# A nanobody against the ATP synthase epsilon chain

The surface this nanobody covers on the ATP synthase epsilon chain from Bdellovibrionota is made of beta strands, their connecting loops and a neighboring helical stretch. The structures are predictions, and every verdict on binding is computed from them rather than measured.

Target sequence: MASAFKLNLFTPKGVVIKDLECNDITIPTVRGEINILPEHTHILTELSTGILTAKTPMGTRHFSVTAGLCRVLKDTVTILSFTSERAEDIDLERAKSAKAKAHDRLSGKETLTDVDLIKFRRKMERAELRLRLANLK

Starting nanobody: QVQLQESGGGLVQAGGSLRLSCAASGSSISDKLVGWYRQAPGKQREFVAISVGPVPEYAGSVKGRFTISRDNAKNTVYLQMNSLEPEDTAVYYCNVITADERYWGQGTQVTVSA

Backbone model:
């Protein structure tokens, strides 16, 4: 098969990838990780924070995704995510530093507001995601 | 925090048009995902339209008939609904997605009579 389907990945800041030819895509969703193969007719679901994995003729690509939407229609997978990064673009040392900083804020002795607690847990989650993503090479 | 207030719903005859508005406050929507969902009685909330920067995406059932837009200066999202059908009858919800949370409005009822 020359190509199975195409992946488009957009964020508010721009296009992360467009028309990437793929044989297999694994997507983190609020209902669990789903695997998309050619011949799916229609899927519409919400993203969860995690790693999107795309198998392409040139090798496996990994991208982070966060809150957003996944649509699969015929031969096109469209991912609309608030943020997304490619594995090859991750600065490992900055990711380690961000994780340590978030950890310190969450484990401090000061009482955090509910808003602050949610904020720093999500910063921790994003930092952990970047570390995972960097290690997939 | 983002607070969302929808308006513009109502009763309309099949084939007619409505324009929904969603005023956002508490934070700018210019760098966020904004969208519209709907929920008909007895059904799950379903995707209608979403805007990512200048890129819109639509549910297949509304593509060509509905148009999402935004006015960042007014911090407002719009849904222009044309060629309405009875199957479009639902409560329409505005949605804003950030790194931290999904925000929803209270909804506005759209009723399309045959």
């Amino acid at each position: 098969m020359a190509s199975a389907f195409k992946l488009n990945l957009f964020t508010p800041k721009g296009v992360v990838i467009k028309d990437l030819e793929c044989n297999d895509i694994t997507i983190p969703t609020v209902r669990g990780e789903i695997n998309i193969l050619p011949e799916h007719t229609h899927i519409l679901t919400e993203l969860s924070t995690g790693i999107l994995t795309a198998k392409t003729p040139m090798g496996t690509r990994h991208f982070s995704v966060t809150a957003g939407l996944c649509r699969v229609l015929k031969d096109t997978v469209t991912i609309l995510s608030f943020t997304s990064e490619r594995a090859e673009d991750i600065d490992l040392e900055r990711a380690k530093s961000a994780k340590a900083k978030a950890h310190d804020r969450l484990s401090g002795k000061e009482t955090l507001t509910d808003v602050d607690l949610i904020k720093f847990r999500r910063k921790m989650e994003r930092a952990e995601l970047r570390l995972r993503l960097a290690n997939l090479k | 925090q983002v607070q969302l207030q929808e308006s513009g719903g109502g009763l309309v005859q099949a084939g007619g048009s409505l324009r929904l508005s969603c005023a956002a406050s508490g934070s700018s929507i210019s760098d966020k995902l904004v969208g519209w969902y709907r929920q008909a009685p007895g059904k799950q909330r379903e995707f209608v339209a979403i805007s990512v920067g200048p890129v819109p995406e639509y549910a297949g059932s509304v593509k060509g008939r509905f148009t999402i837009s935004r006015d960042n200066a007014k911090n407002t999202v719009y849904l222009q609904m044309n060629s309405l059908e009875p199957e479009d009858t639902a409560v329409y919800y505005c949605n804003v997605i950030t790194a931290d949370e999904r925000y929803w409005g209270q909804g506005t009822q759209v009723t399309v009579s045959a």

Residues are numbered sequentially along each chain, without an antibody numbering scheme. All mutations are in the nanobody, whose binding loops are CDR1, CDR2 and CDR3.

## 1. What do A99W and R102M do together?

This design ranks lower than the start. In the original CDR3, A99 rests on target F82, while R102 forms a salt bridge with target E46 and a hydrogen bond to the backbone of G68. Methionine cannot replace those polar links, and tryptophan needs far more room than alanine. Either could matter, but the variant has no reliable pose to inspect.

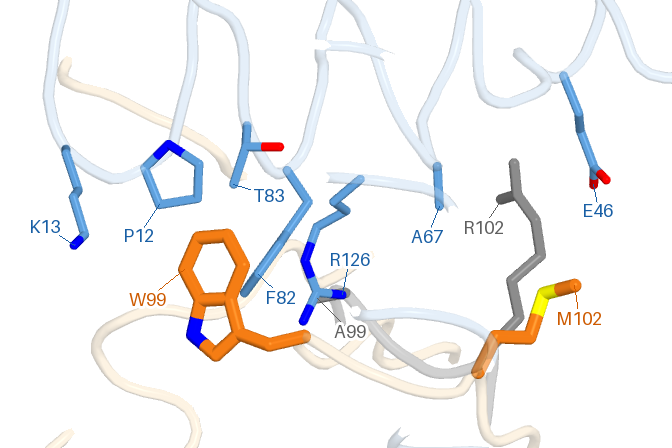
A99W and R102M overlaid on the earlier pose near target E46, F82 and R126, with old side chains gray, new ones orange and target residues blue. Only one of the repeated predictions is pictured each time, with dashes for its possible hydrogen bonds; the text goes by what most predictions agree on, which may be fewer bonds.

## 2. How do V52P, I97S and R102S fare?

They are predicted to destabilize the complex. V52 in CDR2 lies against target F10, T11, P12 and L80, and I97 in CDR3 against target A67. The serines remove both nonpolar bulk and the charge facing target E46, while proline constrains the backbone. The new pose is uncertain, and the effects cannot be separated.

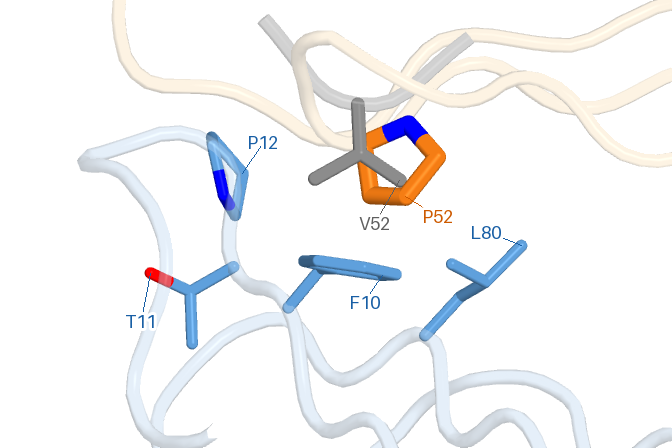
V52P beside target F10, T11, P12 and L80.

## 3. What happens with D31Y?

The design ranks below the start. D31 in CDR1 only grazes target P12 and F82, so there is little direct contact to lose. With no dependable placement for the variant, the contacts offer no explanation.

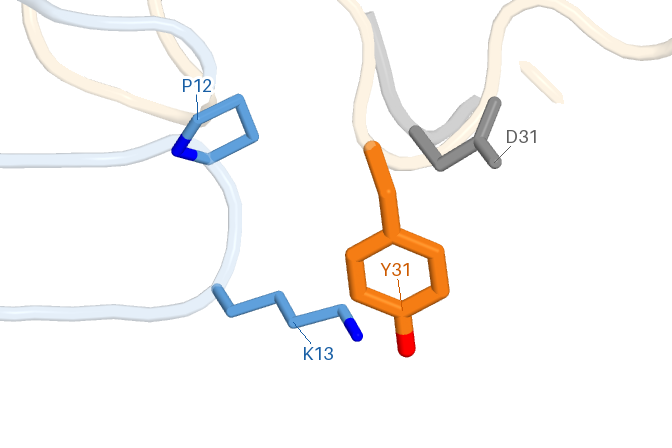
D31Y near target P12 and K13.

## 4. What is the effect of L33E, V55E and I97E?

The complex is predicted to be less stable, and its arrangement is unclear. L33 in CDR1 originally nestles among target P12, L80, S81 and F82; V55 in CDR2 meets target F10, and I97 meets target A67. Burying charges against these largely nonpolar partners is probably costly.

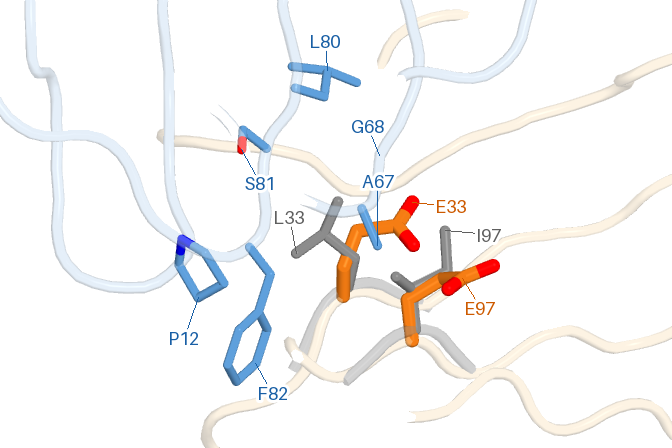
L33E and I97E overlaid on the earlier pose, with target P12, A67, L80 and F82.

## 5. Where do I50W and I97F leave the design?

It ranks lower. I50 in CDR2 sits on target L69 and L80, and I97 on the small target A67. Both replacements stay hydrophobic, so the size or shape of the rings may be the difficulty, though no trustworthy pose confirms a clash.

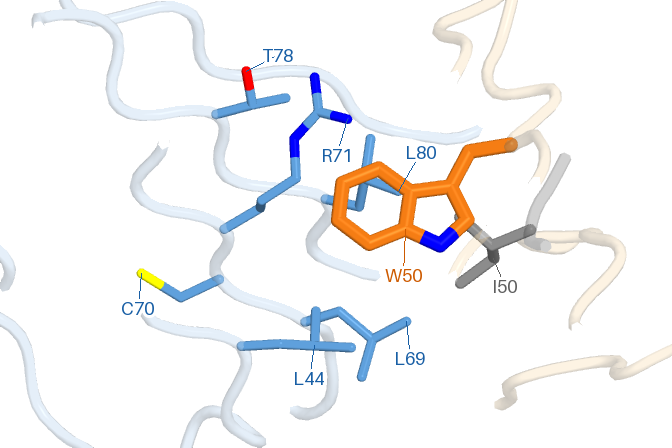
I50W among target L44, L69, R71 and L80.

## 6. What comes of D31L, I50D and V55Y?

Together they are predicted to destabilize the complex, with no clear binding geometry. D31 starts with only faint contacts, V55 leans on target F10, and I50 covers target L69 and L80. An aspartate against those leucines is a plausible liability, but it is not tested alone.

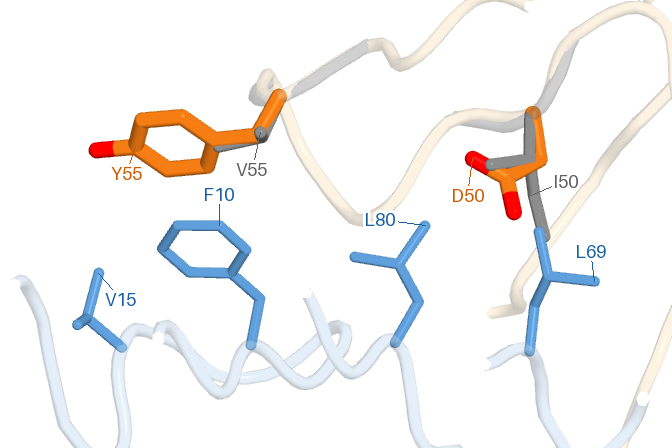
V55Y and I50D overlaid on the earlier pose, with target F10, V15, L69 and L80.

## 7. What does A99M change?

It ranks lower, so the start remains the best design so far. Methionine might seem a natural partner for target F82, which A99 touches, yet the variant cannot be placed with confidence. Extra hydrophobic bulk appears unhelpful here.

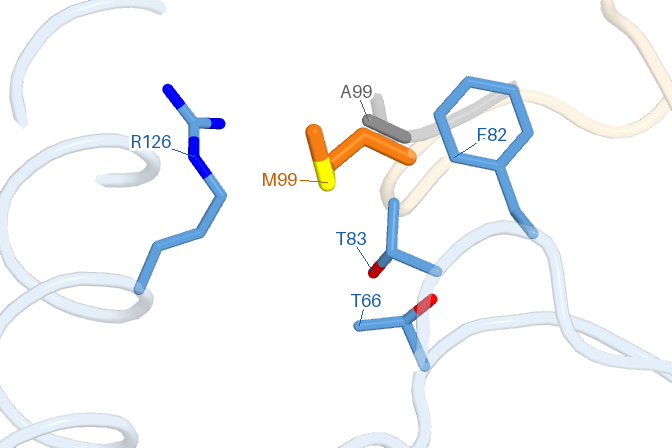
A99M near target T66, F82, T83 and R126.

## 8. How does the pair K32I and V52L compare?

The pair ranks below the start and leaves the pose in doubt. K32 in CDR1 merely brushes target P12 and F82, whereas V52 is already lodged against target F10, T11, P12 and L80. Leucine may fit poorly there, although K32I could also be responsible.

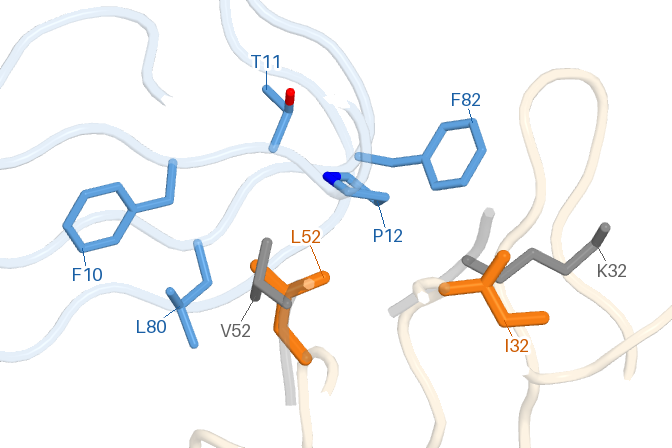
V52L and K32I with target F10, T11, P12, L80 and F82.

## 9. What follows from A99D?

This mutation is predicted to stabilize the complex and is carried forward. Aspartate keeps the contact with target F82 and adds a salt bridge to R126 on the target's helix. Framework Y37 also gains a hydrogen bond to target E46. A short acidic side chain near the arginine seems to offer what methionine could not.

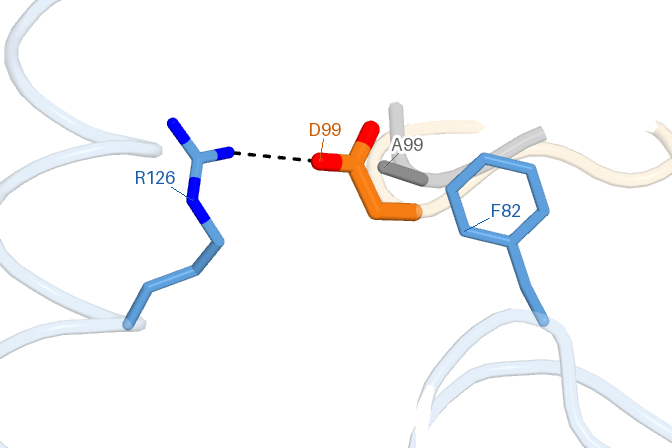
A99D beside target F82 and R126.

## 10. How do V52A and E57V perform?

They rank higher, and both join A99D in the best design so far. A52 retains the contacts with target T11, P12 and L80 despite being smaller. Also in CDR2, V57 gives up the glutamate's salt bridge to target R71, but lies against that residue, keeps L80 and reaches L69. Nanobody E101 gains a salt bridge to target R122. Better nonpolar packing may outweigh the lost charge pair, though neither mutation can be credited alone.

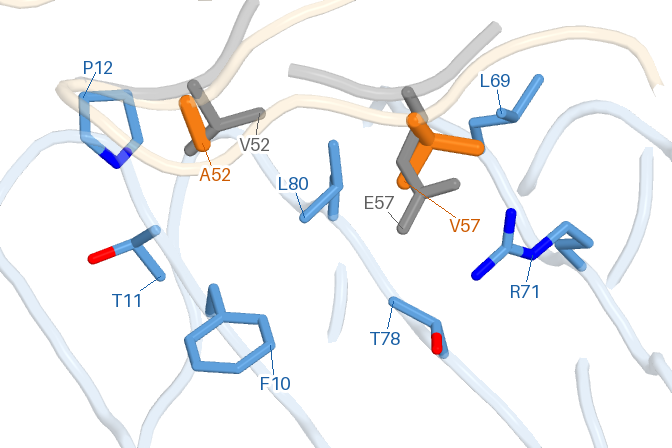
V52A and E57V with target T11, P12, L69, R71 and L80.

## 11. What do S51Y and G53W bring?

The design ranks lower than the best design so far. Both CDR2 positions begin at the fringe, S51 near target L80 and G53 near target P12. W53 reaches target V15 and nanobody P54 meets target F10, but Y51 finds no stable partner. I50 loses target L69 and A52 loses T11 and P12, suggesting that the added bulk displaces the loop.

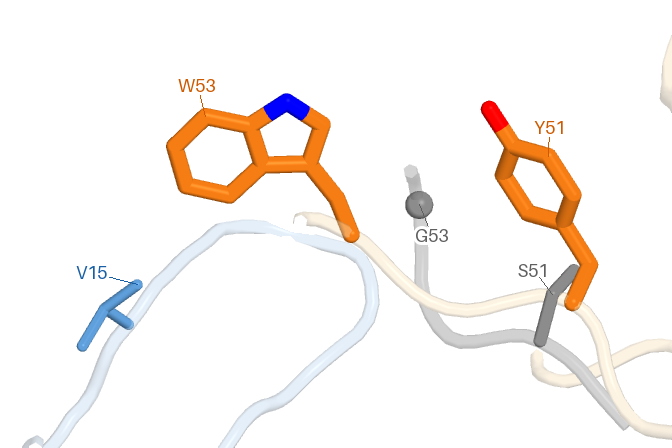
G53W and S51Y near target V15, with the old binder overlaid on the new pose.

## 12. What does D31Y do in this background?

It ranks far lower. Where aspartate skims target P12 and F82, tyrosine settles against P12 and K13. Framework K63 also moves away from the like-charged target R71. Neither change looks harmful, so the contacts do not account for the large drop.

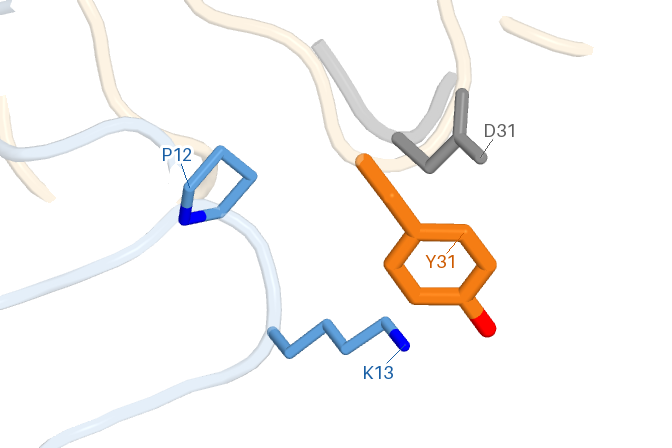
D31Y against target P12 and K13.

## 13. What results from D31N and G53P?

These mutations are predicted to destabilize the complex. N31 stays peripheral, while P53 turns a faint touch on target P12 into packing against T11 and P12. However, L33 loses target F82, I50 trades target L69 for L80, and Y37 loses its hydrogen bond to target E46. A stiffer CDR2 may shift the fit, though D31N could contribute.

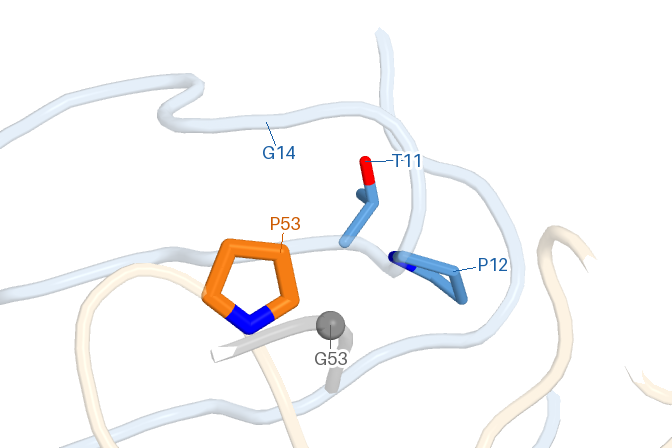
G53P beside target T11, P12 and G14.

## 14. How do V55N, P56I and E101L turn out?

The design ranks higher, and all three are kept. In CDR2, N55 holds target F10 but lets go of L80, and position 56 has no steady contact before or after. In CDR3, L101 lies along target R122 without the former salt bridge. D99 loses target F82 and R126, while I97 gains F82 and D100 gains packing and a hydrogen bond with target T66. The benefit may come from this resettling of CDR3, but no single mutation is isolated.

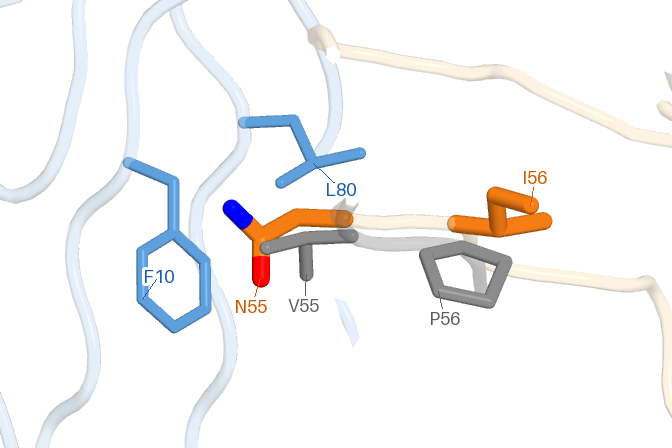
V55N and P56I near target F10 and L80.

## 15. What happens with D31G, G53N and D100L?

The result is a lower rank. Positions 31 and 53 keep their glancing contacts. D100 in CDR3 has a hydrogen bond to target T66 and a salt bridge to R126; leucine makes neither and only grazes target E125. Nanobody D99 also replaces T98 against target F82. Losing the polar links is the likeliest cause, though not a proven one.

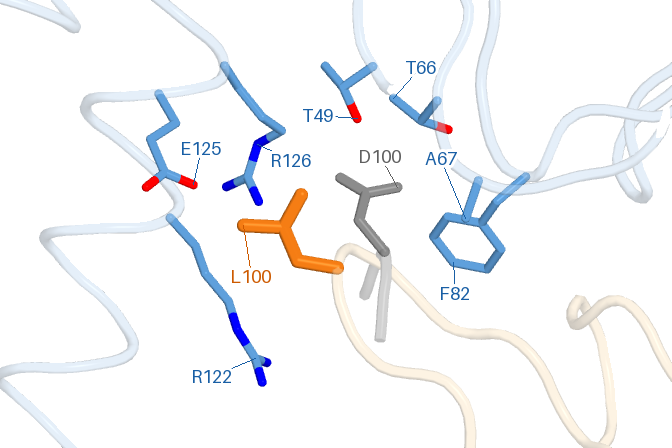
D100L with target T66, R122, E125 and R126.

## 16. What is the effect of A59F and I97Y?

They are predicted to destabilize the complex. A59 in CDR2 lightly touches target L44, and F59 makes no lasting contact. Y97 keeps target A67 but exchanges F82 for G68, whose backbone hydrogen bond with nanobody R102 disappears, perhaps crowded out by the ring. V57 loses target L69, and the salt bridge to target R126 passes from D100 to D99.

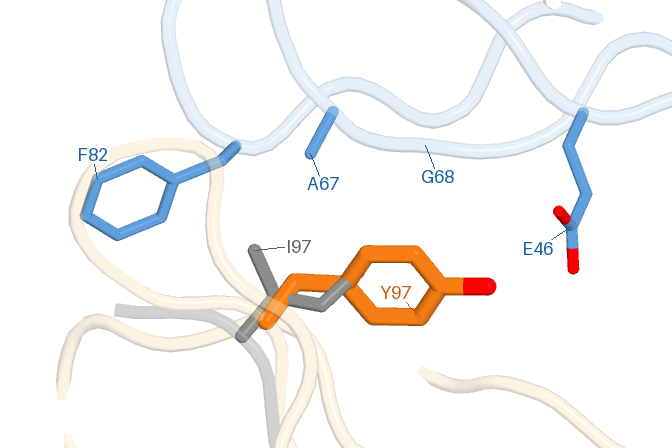
I97Y among target E46, A67, G68 and F82.

## 17. How does V57Y fare?

It ranks far below the best design so far. Valine contacts target L69, R71 and L80; tyrosine keeps R71 and L80 but swaps L69 for T78. This suggests that a compact side chain fits against L69 in a way the long aromatic one cannot.

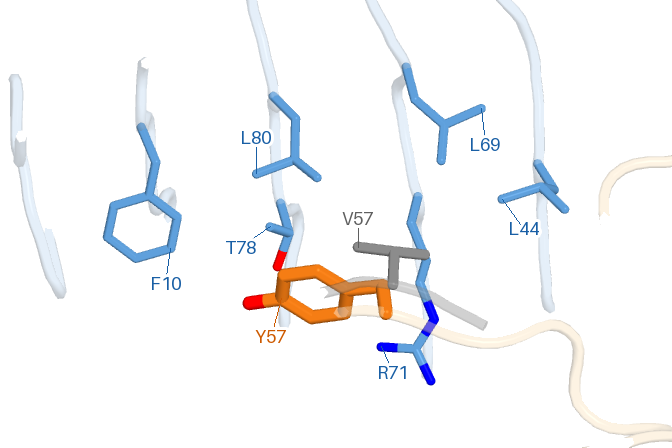
V57Y with target L69, R71, T78 and L80.

## What does this target want from a binder?

Design 14 is the best overall, carrying V52A, V55N, P56I, E57V, A99D and E101L. It ranks far higher than the start, with a moderately confident predicted interface.

Final nanobody: QVQLQESGGGLVQAGGSLRLSCAASGSSISDKLVGWYRQAPGKQREFVAISAGPNIVYAGSVKGRFTISRDNAKNTVYLQMNSLEPEDTAVYYCNVITDDLRYWGQGTQVTVSA

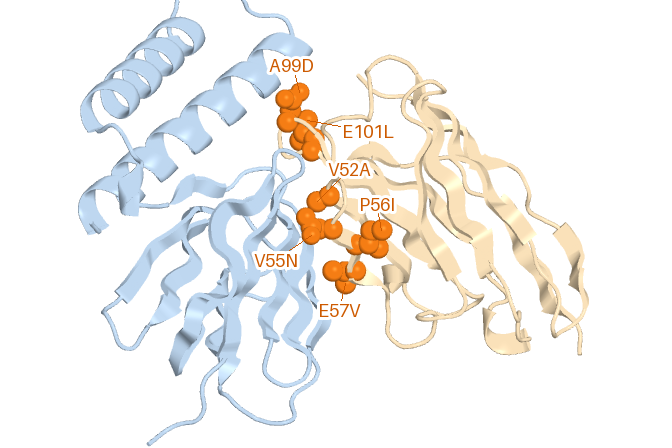
The final complex, with the target pale blue, the nanobody pale orange and side chains that differ from the start as orange spheres.

The predictions favor close nonpolar packing over the target's strands and loops. Nanobody L33 covers target P12, L80, S81 and F82, framework F47 covers L44 and L69, and I97 meets A67 and F82. In CDR2, I50 and V57 rest on target L69, with the small A52 against T11, P12 and L80.

Around that patch, they favor matched polar groups: nanobody R102 and Y37 facing target E46, and D100 facing target T66 and R126. Aspartate at 99 is the only mutation predicted to help on its own, although its salt bridge is absent from the final model. Salt bridges at 57 and 101 appear dispensable.

The clearest things to avoid are tyrosine at nanobody positions 31 and 57 and methionine at 99, each tested alone. Combined mutations give weaker evidence against charges in the nonpolar patch, large rings at 50, 51, 53 and 97, and removal of D100 or R102.